# Reading an antibody interface with CheY, change by change

The starting design was an antibody Fv set against a mostly helical face of CheY from Cyanophyceae.

Target sequence: MANILVVDDSSLYLELARQALVDHGHQVELANNGQEALQSVANKKPDLILLDIVMPEMNGYDVLRSLKKSAENATIPVILCSTKGEDFDKYWGLKQGANAYLTKPYEPTELLLLVQEQLTAARNS

Starting design: VH: EVQLVESGGGLVQPGGSLRLSCAASGFIIRNYEINWVRQAPGKGLEWVSWIANKIDVTYYADSVKGRFTISRDNAKNSLSLQMNSLRDEDTAVYYCARLVWGVTNPTYDVWGQGTTVTVSS VL: DIQMTQSPSSVSASVGDRVTITCRASQGIMDDVAWYQQKPGKAPKFLIYAASNLASGVPSRFSGSGSGTDFTLTISSLQPEDFATYYCLQIYFMDFTFGGGTKVEIK

Predicted complex (target, then binder):
């Protein structure tokens, strides 16, 4: 059981992720933009963030960079989410400090596997 | 001393091919991201291609994708740019440049002196 | 695709003048801007990273500022060796874009 923040400007992907994660026993907070995401982190530090890249105004890389500049938040595992899934897209995301990359569209089981992997990795470090 | 030196430029006909080299000294090229950047005569700088450190992940500008290939030769401590189906607009000075990272910001800290490619009928 | 609009395209100035060069990004890129100096026939020289941090060995008359979309390079008192073309660069969200350049010329 973990507290997971899901950030996506698509209500479809917000609900898809929320439903899968809640059904698997996690607590979920939602944000539909980057500003709300940073506010949510400041209010309650999540155990993991699922972070969509393409969002208006403050995109997922803006959010990721803000998290990594904060010593308190820099260790929160981040899974980036995007329709762009080429090898360089994933390389770039990891180079920016993300812990994993999830390509849209994804199956709920794929999300759950990555979340468990990253939660386990965070506890072991 | 840290250096990059390009070679292999020259005159070539449209539709032709050319292979550029970038030799590194003072550092191990495999450990760094390296880019090719070009500059047409009288014009600004244009990014051309990227090769990741340690792995063979590559990325290309749309204007050269499918025609240019960046690769690394670790034994020679060098990389190359294979340029095929050359066009008049590929005429430029070609630089290789080394990237370094701050927290999240890559920058080019070392540039070669450039090699000139001229595509002309 | 991020566009970097650099202005002015050229400036005529005298030694001792204060010179200000701007870049505007088509969307927010936080502080992910670098500045480069290029003299004719030479490779670019790294000046500033992360919008405002001077590279090693760069004279203190150079400064950078900005965040988000608007960025500025300032030369507080122009020296003879500063007559060159200046470029901003962003590498953000896999878009690799230089500004169009600003040529600083003798008045």
């Amino acid at each position: 059981m973990a507290n997971i923040l899901v950030v996506d400007d698509s209500s479809l992907y917000l609900e898809l992720a929320r439903q899968a994660l809640v059904d698997h026993g996690h607590q979920v907070e939602l944000a539909n933009n980057g500003q709300e995401a940073l506010q949510s982190v400041a209010n309650k530090k999540p155990d993991l963030i699922l972070l969509d890249i393409v969002m208006p105004e403050m995109n997922g890389y803006d959010v990721l960079r803000s998290l990594k500049k904060s010593a308190e938040n820099a260790t929160i595992p981040v899974i980036l989410c995007s329709t762009k899934g080429e090898d360089f897209d994933k390389y770039w995301g990891l180079k920016q400090g993300a812990n994993a990359y999830l390509t849209k569209p994804y199956e709920p089981t794929e999300l759950l596997l990555l979340v468990q992997e990253q939660l386990t990795a965070a506890r072991n470090s | 001393e840290v250096q990059l030196v390009e070679s292999g430029g020259g005159l070539v006909q449209p539709g032709g091919s050319l292979r550029l080299s970038c030799a590194a000294s003072g550092f191990i090229i495999r450990n760094y991201e390296i880019n090719w950047v070009r500059q047409a005569p009288g014009k600004g700088l244009e990014w051309v291609s990227w090769i990741a450190n340690k792995i063979d992940v590559t990325y290309y500008a749309d204007s050269v994708k499918g025609r240019f290939t960046i690769s690394r030769d670790n034994a020679k401590n060098s990389l190359s740019l294979q340029m095929n189906s050359l066009r008049d607009e590929d005429t430029a000075v070609y630089y290789c440049a080394r990237l370094v990272w701050g927290v999240t910001n890559p920058t080019y800290d070392v540039w070669g002196q450039g090699t000139t490619v001229t595509v002309s009928s | 695709d991020i566009q970097m609009t650099q202005s002015p395209s050229s400036v005529s100035a005298s030694v001792g003048d204060r010179v200000t060069i701007t870049c505007r990004a088509s969307q927010g890129i936080m502080d992910d801007v670098a500045w480069y100096q290029q003299k004719p026939g030479k490779a670019p020289k790294f000046l500033i990273y992360a919008a405002s941090n001077l590279a090693s060995g760069v004279p203190s008359r150079f400064s950078g500022s900005g965040s988000g979309t608007d960025f500025t390079l300032t030369i507080s008192s122009l020296q003879p060796e500063d007559f060159a073309t200046y470029y901003c660069l962003q590498i953000y969200f896999m878009d690799f874009t230089f500004g169009g350049g600003t040529k600083v010329e003798i008045k």

All structures and binding effects described here were predicted by computation, not measured in experiments. Numbering runs sequentially along each chain. Antibody residues carry the label VH or VL, and unlabelled residues belong to CheY.

The Fv covered two patches. At an aromatic patch, VH Trp50 lay against Phe88, Tyr91 and Trp92, with VL Met94 also touching Phe88 and Trp92. VH Glu33 hydrogen-bonded to Tyr91 and formed a salt bridge with Lys95. At a charged patch, VL Asp31 paired with Lys69 and VL Asp32 with Arg65, while VL Tyr92 engaged Asp62 and Arg65. This design was the first incumbent, the running best on which each step was built and against which it was judged.

## 1. VL positions 32 and 92

VL D32A + VL Y92N left computed binding about the same, so the start remained the incumbent. Alanine gave up the Arg65 salt bridge, while asparagine traded tyrosine's packing for a wider set of hydrogen bonds, to Asn59, Asp62 and Arg65. These effects may have cancelled.

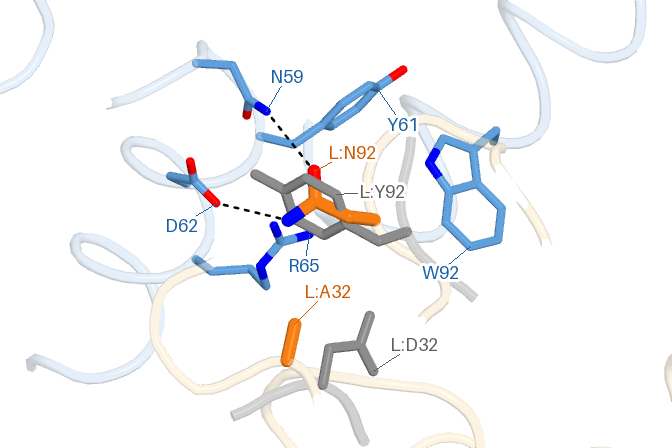
VL Y92N and VL D32A near Asn59, Asp62 and Arg65, with old side chains gray, new ones orange and target residues blue. These views use one predicted model apiece and draw its polar contacts as dashes; the discussion ignores those that don't recur across predictions.

## 2. VH position 33 and VL position 32

VH E33D + VL D32Q gave a large predicted gain and became the incumbent. The shorter aspartate in CDR-H1 kept its hold on Tyr91 but lost the Lys95 salt bridge. Glutamine in CDR-L1 rested against Arg65 without pairing charges. In CDR-H3, VH Thr104 now met Gln96 and VH Pro106 met Trp92, so a better overall fit may have outweighed two lost salt bridges.

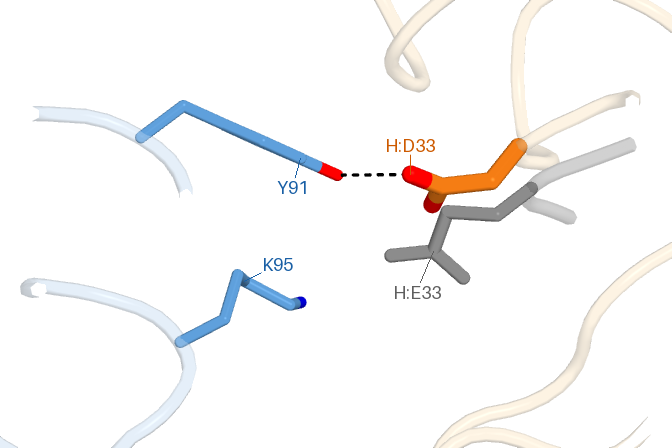
VH E33D beside Tyr91 and Lys95.

## 3. VH position 101 and VL position 31

VH W101E + VL D31N was predicted to weaken binding and was dropped. Glutamate exchanged tryptophan's packing against Trp92 and Lys95 for a Lys95 salt bridge, and VL Asn31 lost an already faint contact with Lys69. Hydrogen bonds from VH Asn53 to Tyr91 and VH Thr104 to Gln96 also disappeared, possibly adding to the cost.

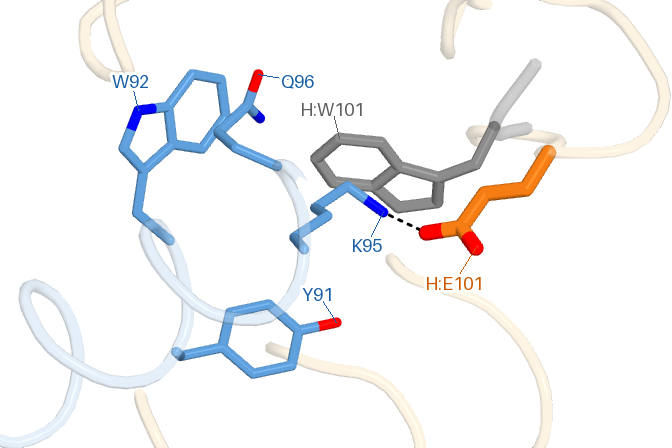
VH W101E with Tyr91, Trp92, Lys95 and Gln96.

## 4. VL positions 32 and 92

With VL Q32D + VL Y92S, computed binding went down, and the incumbent stayed. The Arg65 salt bridge returned, but serine in CDR-L3 only grazed Arg65, where tyrosine had engaged Asn59, Asp62 and Arg65. One charge pair apparently could not replace that network.

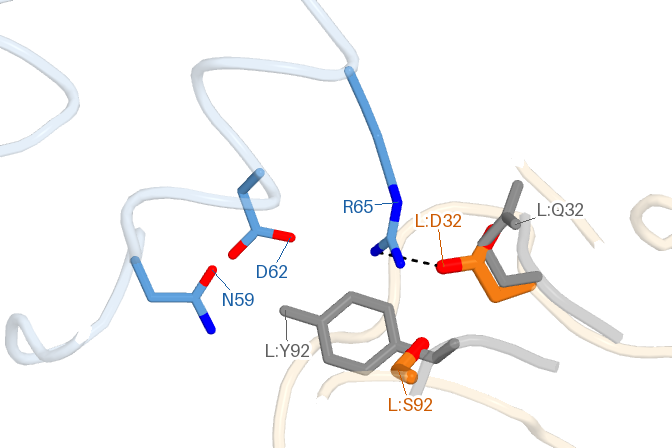
VL Y92S and VL Q32D with Asn59, Asp62 and Arg65.

## 5. VH positions 33 and 104

VH D33V + VH T104N brought a large predicted loss and was set aside. Valine, with no polar side-chain atoms, could not keep the hydrogen bond to Tyr91, and VH Asn104 left Gln96. VH Trp50 also lost Phe88 and Trp92 while gaining Tyr91, suggesting a disturbance across the aromatic patch.

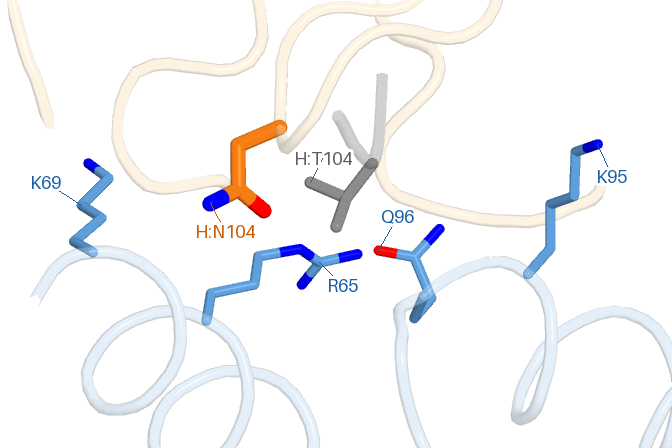
VH T104N with Arg65, Lys69, Lys95 and Gln96.

## 6. VH positions 53 and 59

The modelled interface deteriorated sharply with VH N53F + VH Y59V, and neither CDR-H2 change was kept. Phenylalanine replaced a hydrogen bond to Tyr91 with nonpolar contact. Valine still reached Phe88, though it probably covered that ring less well than tyrosine had.

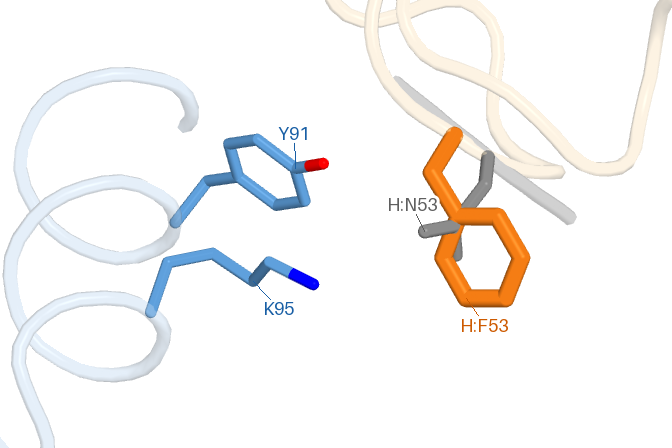
VH N53F near Tyr91 and Lys95.

## 7. VH position 53 and VL position 91

VH N53A + VL I91T was predicted to strengthen binding, and both changes were carried forward. Alanine hydrogen-bonded to Tyr91 through its backbone, so that link needed no polar side chain. VL Thr91, like the isoleucine before it, only brushed Trp92. The contacts did not clearly explain the gain.

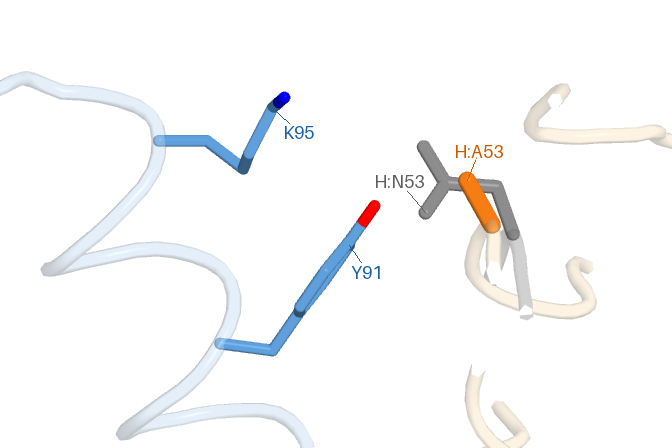
VH N53A near Tyr91 and Lys95.

## 8. VH positions 33 and 101

VH D33E + VH W101D produced a predicted loss, leaving the incumbent in place. Glutamate restored the Lys95 salt bridge, but aspartate made no lasting contact where tryptophan had covered Trp92 and Lys95. Either the longer acid or the missing ring could have been responsible.

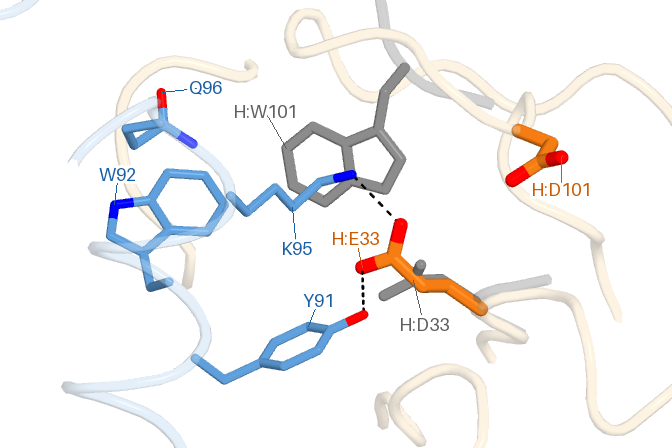
VH D33E and VH W101D with Tyr91, Trp92, Lys95 and Gln96.

## 9. VH position 101 and VL position 93

Computed binding went up with VH W101E + VL F93D, which became the incumbent. Glutamate gave up tryptophan's contacts and made no stable ones of its own, while VL Asp93 stayed as marginal to Trp92 as phenylalanine had been. VH Asp33 gained a Lys95 salt bridge, but it had also done so in step 3, so the contacts left the result unexplained. The same VH change had fared differently with another partner and background.

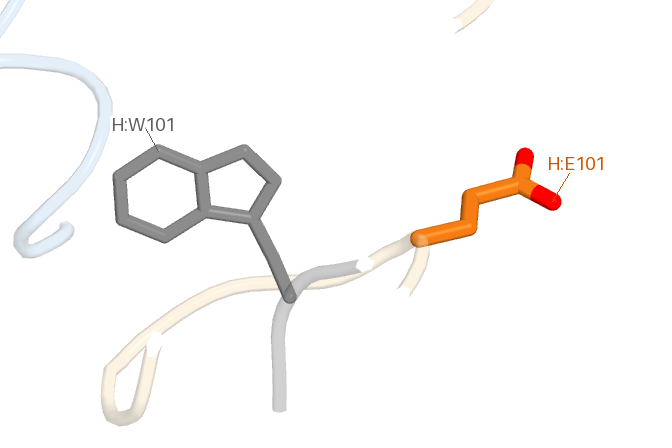
VH W101E, with the old binder laid onto the new pose and no target residue close enough to draw.

## 10. VH positions 50 and 53

VH W50Y + VH A53S made little difference to predicted binding and was not adopted. Tyrosine kept Phe88 but lost the larger ring's reach to Trp92 and Lys95. Serine added a side-chain hydrogen bond to Tyr91, which may have compensated.

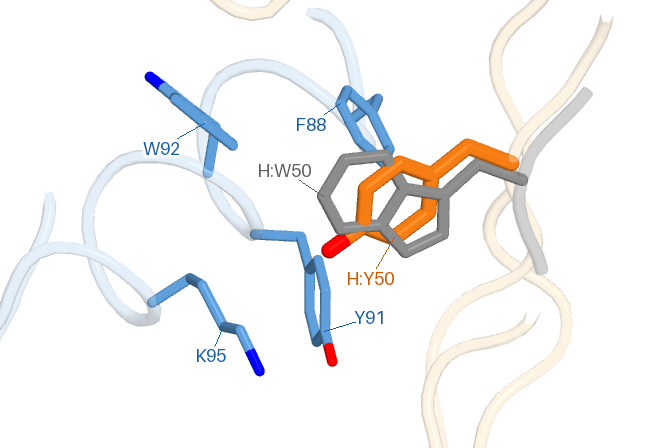
VH W50Y among Phe88, Tyr91, Trp92 and Lys95.

## 11. VL positions 32 and 94

VL Q32D + VL M94G was predicted to weaken binding greatly and was discarded. Glycine removed a side chain that had spanned Phe88, Asp89 and Trp92, probably leaving a gap. Aspartate paired with Arg65 again, but VL Tyr92 lost its hold on that arginine.

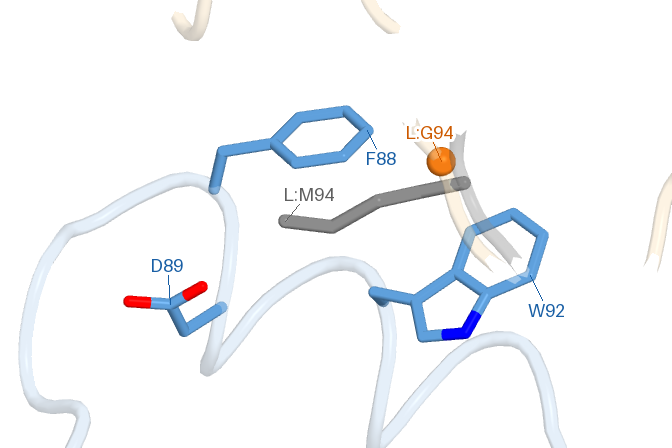
VL M94G beside Phe88, Asp89 and Trp92.

## 12. VH position 52 and VL position 31

Computed binding fell steeply with VH A52Y + VL D31G, so the incumbent stood. Tyrosine added contacts with Phe88 and Lys95, yet VH Asp33 and VH Ala53 both lost their hydrogen bonds to Tyr91, as though the ring crowded them out. Glycine also removed the salt bridge to Lys69.

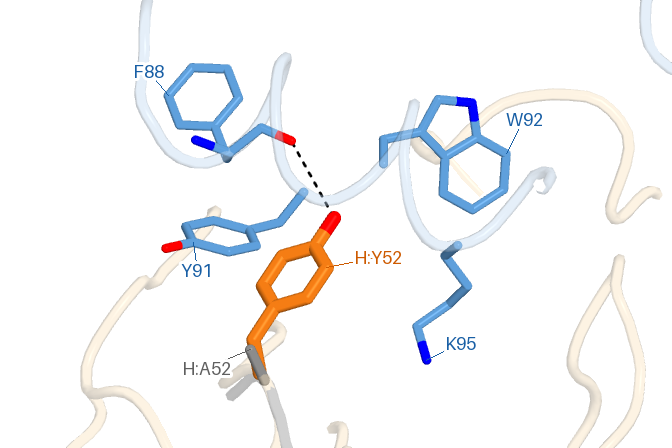
VH A52Y among Phe88, Tyr91, Trp92 and Lys95.

## 13. VH position 59 and VL position 31

After VH Y59R + VL D31E, predicted binding held level and the incumbent was retained. Arginine lay against Phe88 as tyrosine had, and glutamate preserved the Lys69 salt bridge. Each replacement seemed able to do its predecessor's job.

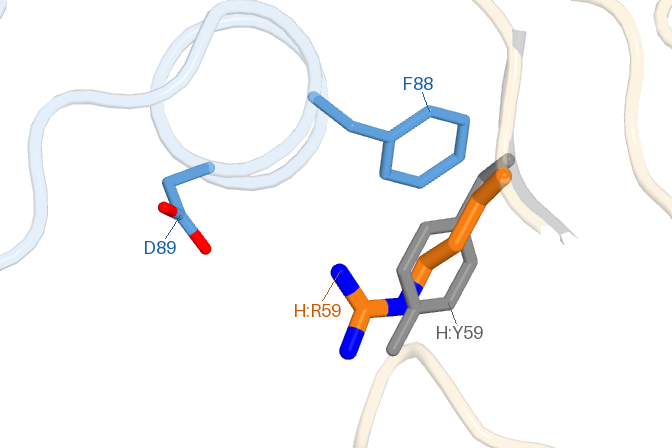
VH Y59R near Phe88 and Asp89.

## 14. VL positions 31 and 92

The modelled interface deteriorated with VL D31I + VL Y92S, which was not kept. Isoleucine could not form the Lys69 salt bridge, and serine retained tyrosine's hydrogen bonds without its packing. The pose shifted, bringing CDR-L1 to Glu57 and Met58 and parting VL Phe96 from Trp92. The new contacts apparently did not repay those lost.

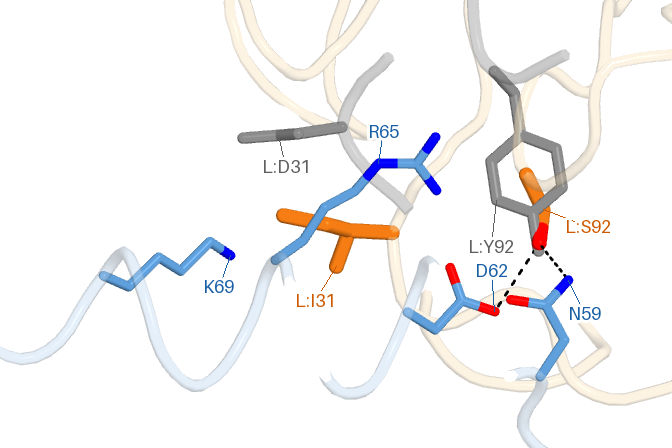
VL Y92S and VL D31I with Asn59, Asp62, Arg65 and Lys69.

## 15. VL positions 92 and 94

VL Y92Q + VL M94L led to a large predicted loss and was dropped. Glutamine still hydrogen-bonded to Asn59 and Asp62 but lost Arg65, as did VL Met30. Leucine kept Phe88 and Trp92 but missed Asp89, perhaps because its branched chain fitted less readily than flexible methionine.

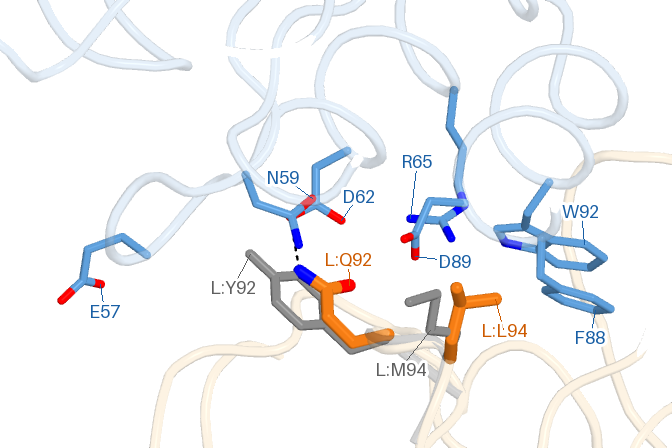
VL Y92Q and VL M94L near Asp62, Arg65, Phe88 and Trp92, with the old binder laid onto the new pose.

## 16. VL positions 30 and 94

With VL M30S + VL M94N, computed binding went far down, and the incumbent remained. Serine only skimmed Asp62, where methionine had lain against Asp62 and Arg65. Asparagine lost Asp89 and set a polar amide against Phe88 and Trp92, probably a poor match for those rings.

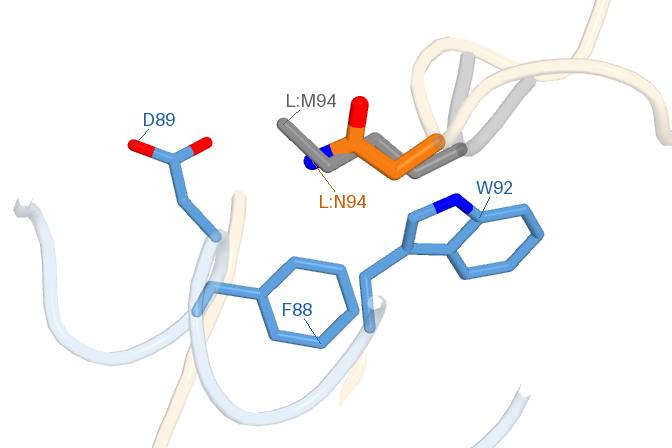
VL M94N beside Phe88, Asp89 and Trp92.

## What the predictions favor against CheY

The best design in the series came from step 9, a large predicted gain over the start. It carried VH E33D + VH N53A + VH W101E + VL D32Q + VL I91T + VL F93D.

Final design: VH: EVQLVESGGGLVQPGGSLRLSCAASGFIIRNYDINWVRQAPGKGLEWVSWIAAKIDVTYYADSVKGRFTISRDNAKNSLSLQMNSLRDEDTAVYYCARLVEGVTNPTYDVWGQGTTVTVSS VL: DIQMTQSPSSVSASVGDRVTITCRASQGIMDQVAWYQQKPGKAPKFLIYAASNLASGVPSRFSGSGSGTDFTLTISSLQPEDFATYYCLQTYDMDFTFGGGTKVEIK

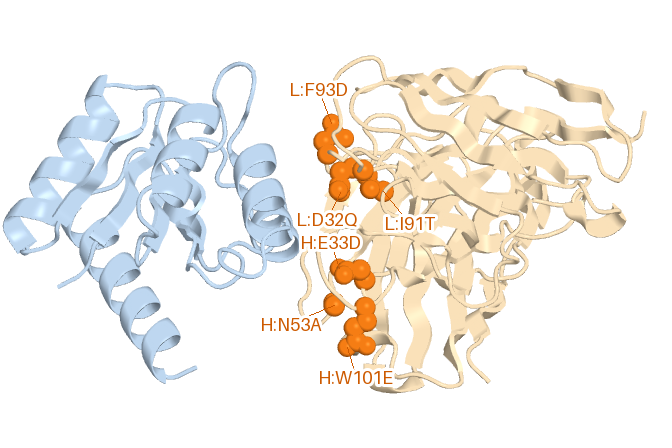
The whole final complex, with CheY pale blue, the binder pale orange and side chains that differ from the start as orange spheres.

Because changes came in pairs, preferences at single positions remain inferences. At the aromatic patch, the predictions favored a short acid, VH Asp33, facing Tyr91 and Lys95, with small residues at VH 52 and VH 53. Phe88 and Trp92 called for broad nonpolar cover, supplied by VH Trp50, VH Pro106, VL Met94 and VL Phe96. Tyrosine was tolerated at VH 50 alongside VH Ser53, and either tyrosine or arginine served at VH 59. VH 101 did not need to touch the target.

At the charged patch, the predictions favored an acid at VL 31 for Lys69, with VL Met30, VL Gln32 and VL Tyr92 packed around Arg65. Asparagine was tolerated at VL 92 alongside VL Ala32, whereas variants with serine or glutamine there lost ground.

The models argued against replacing VL Met94, putting bulky rings at VH 52 or VH 53, placing valine at VH 33, and giving up close packing for an extra salt bridge.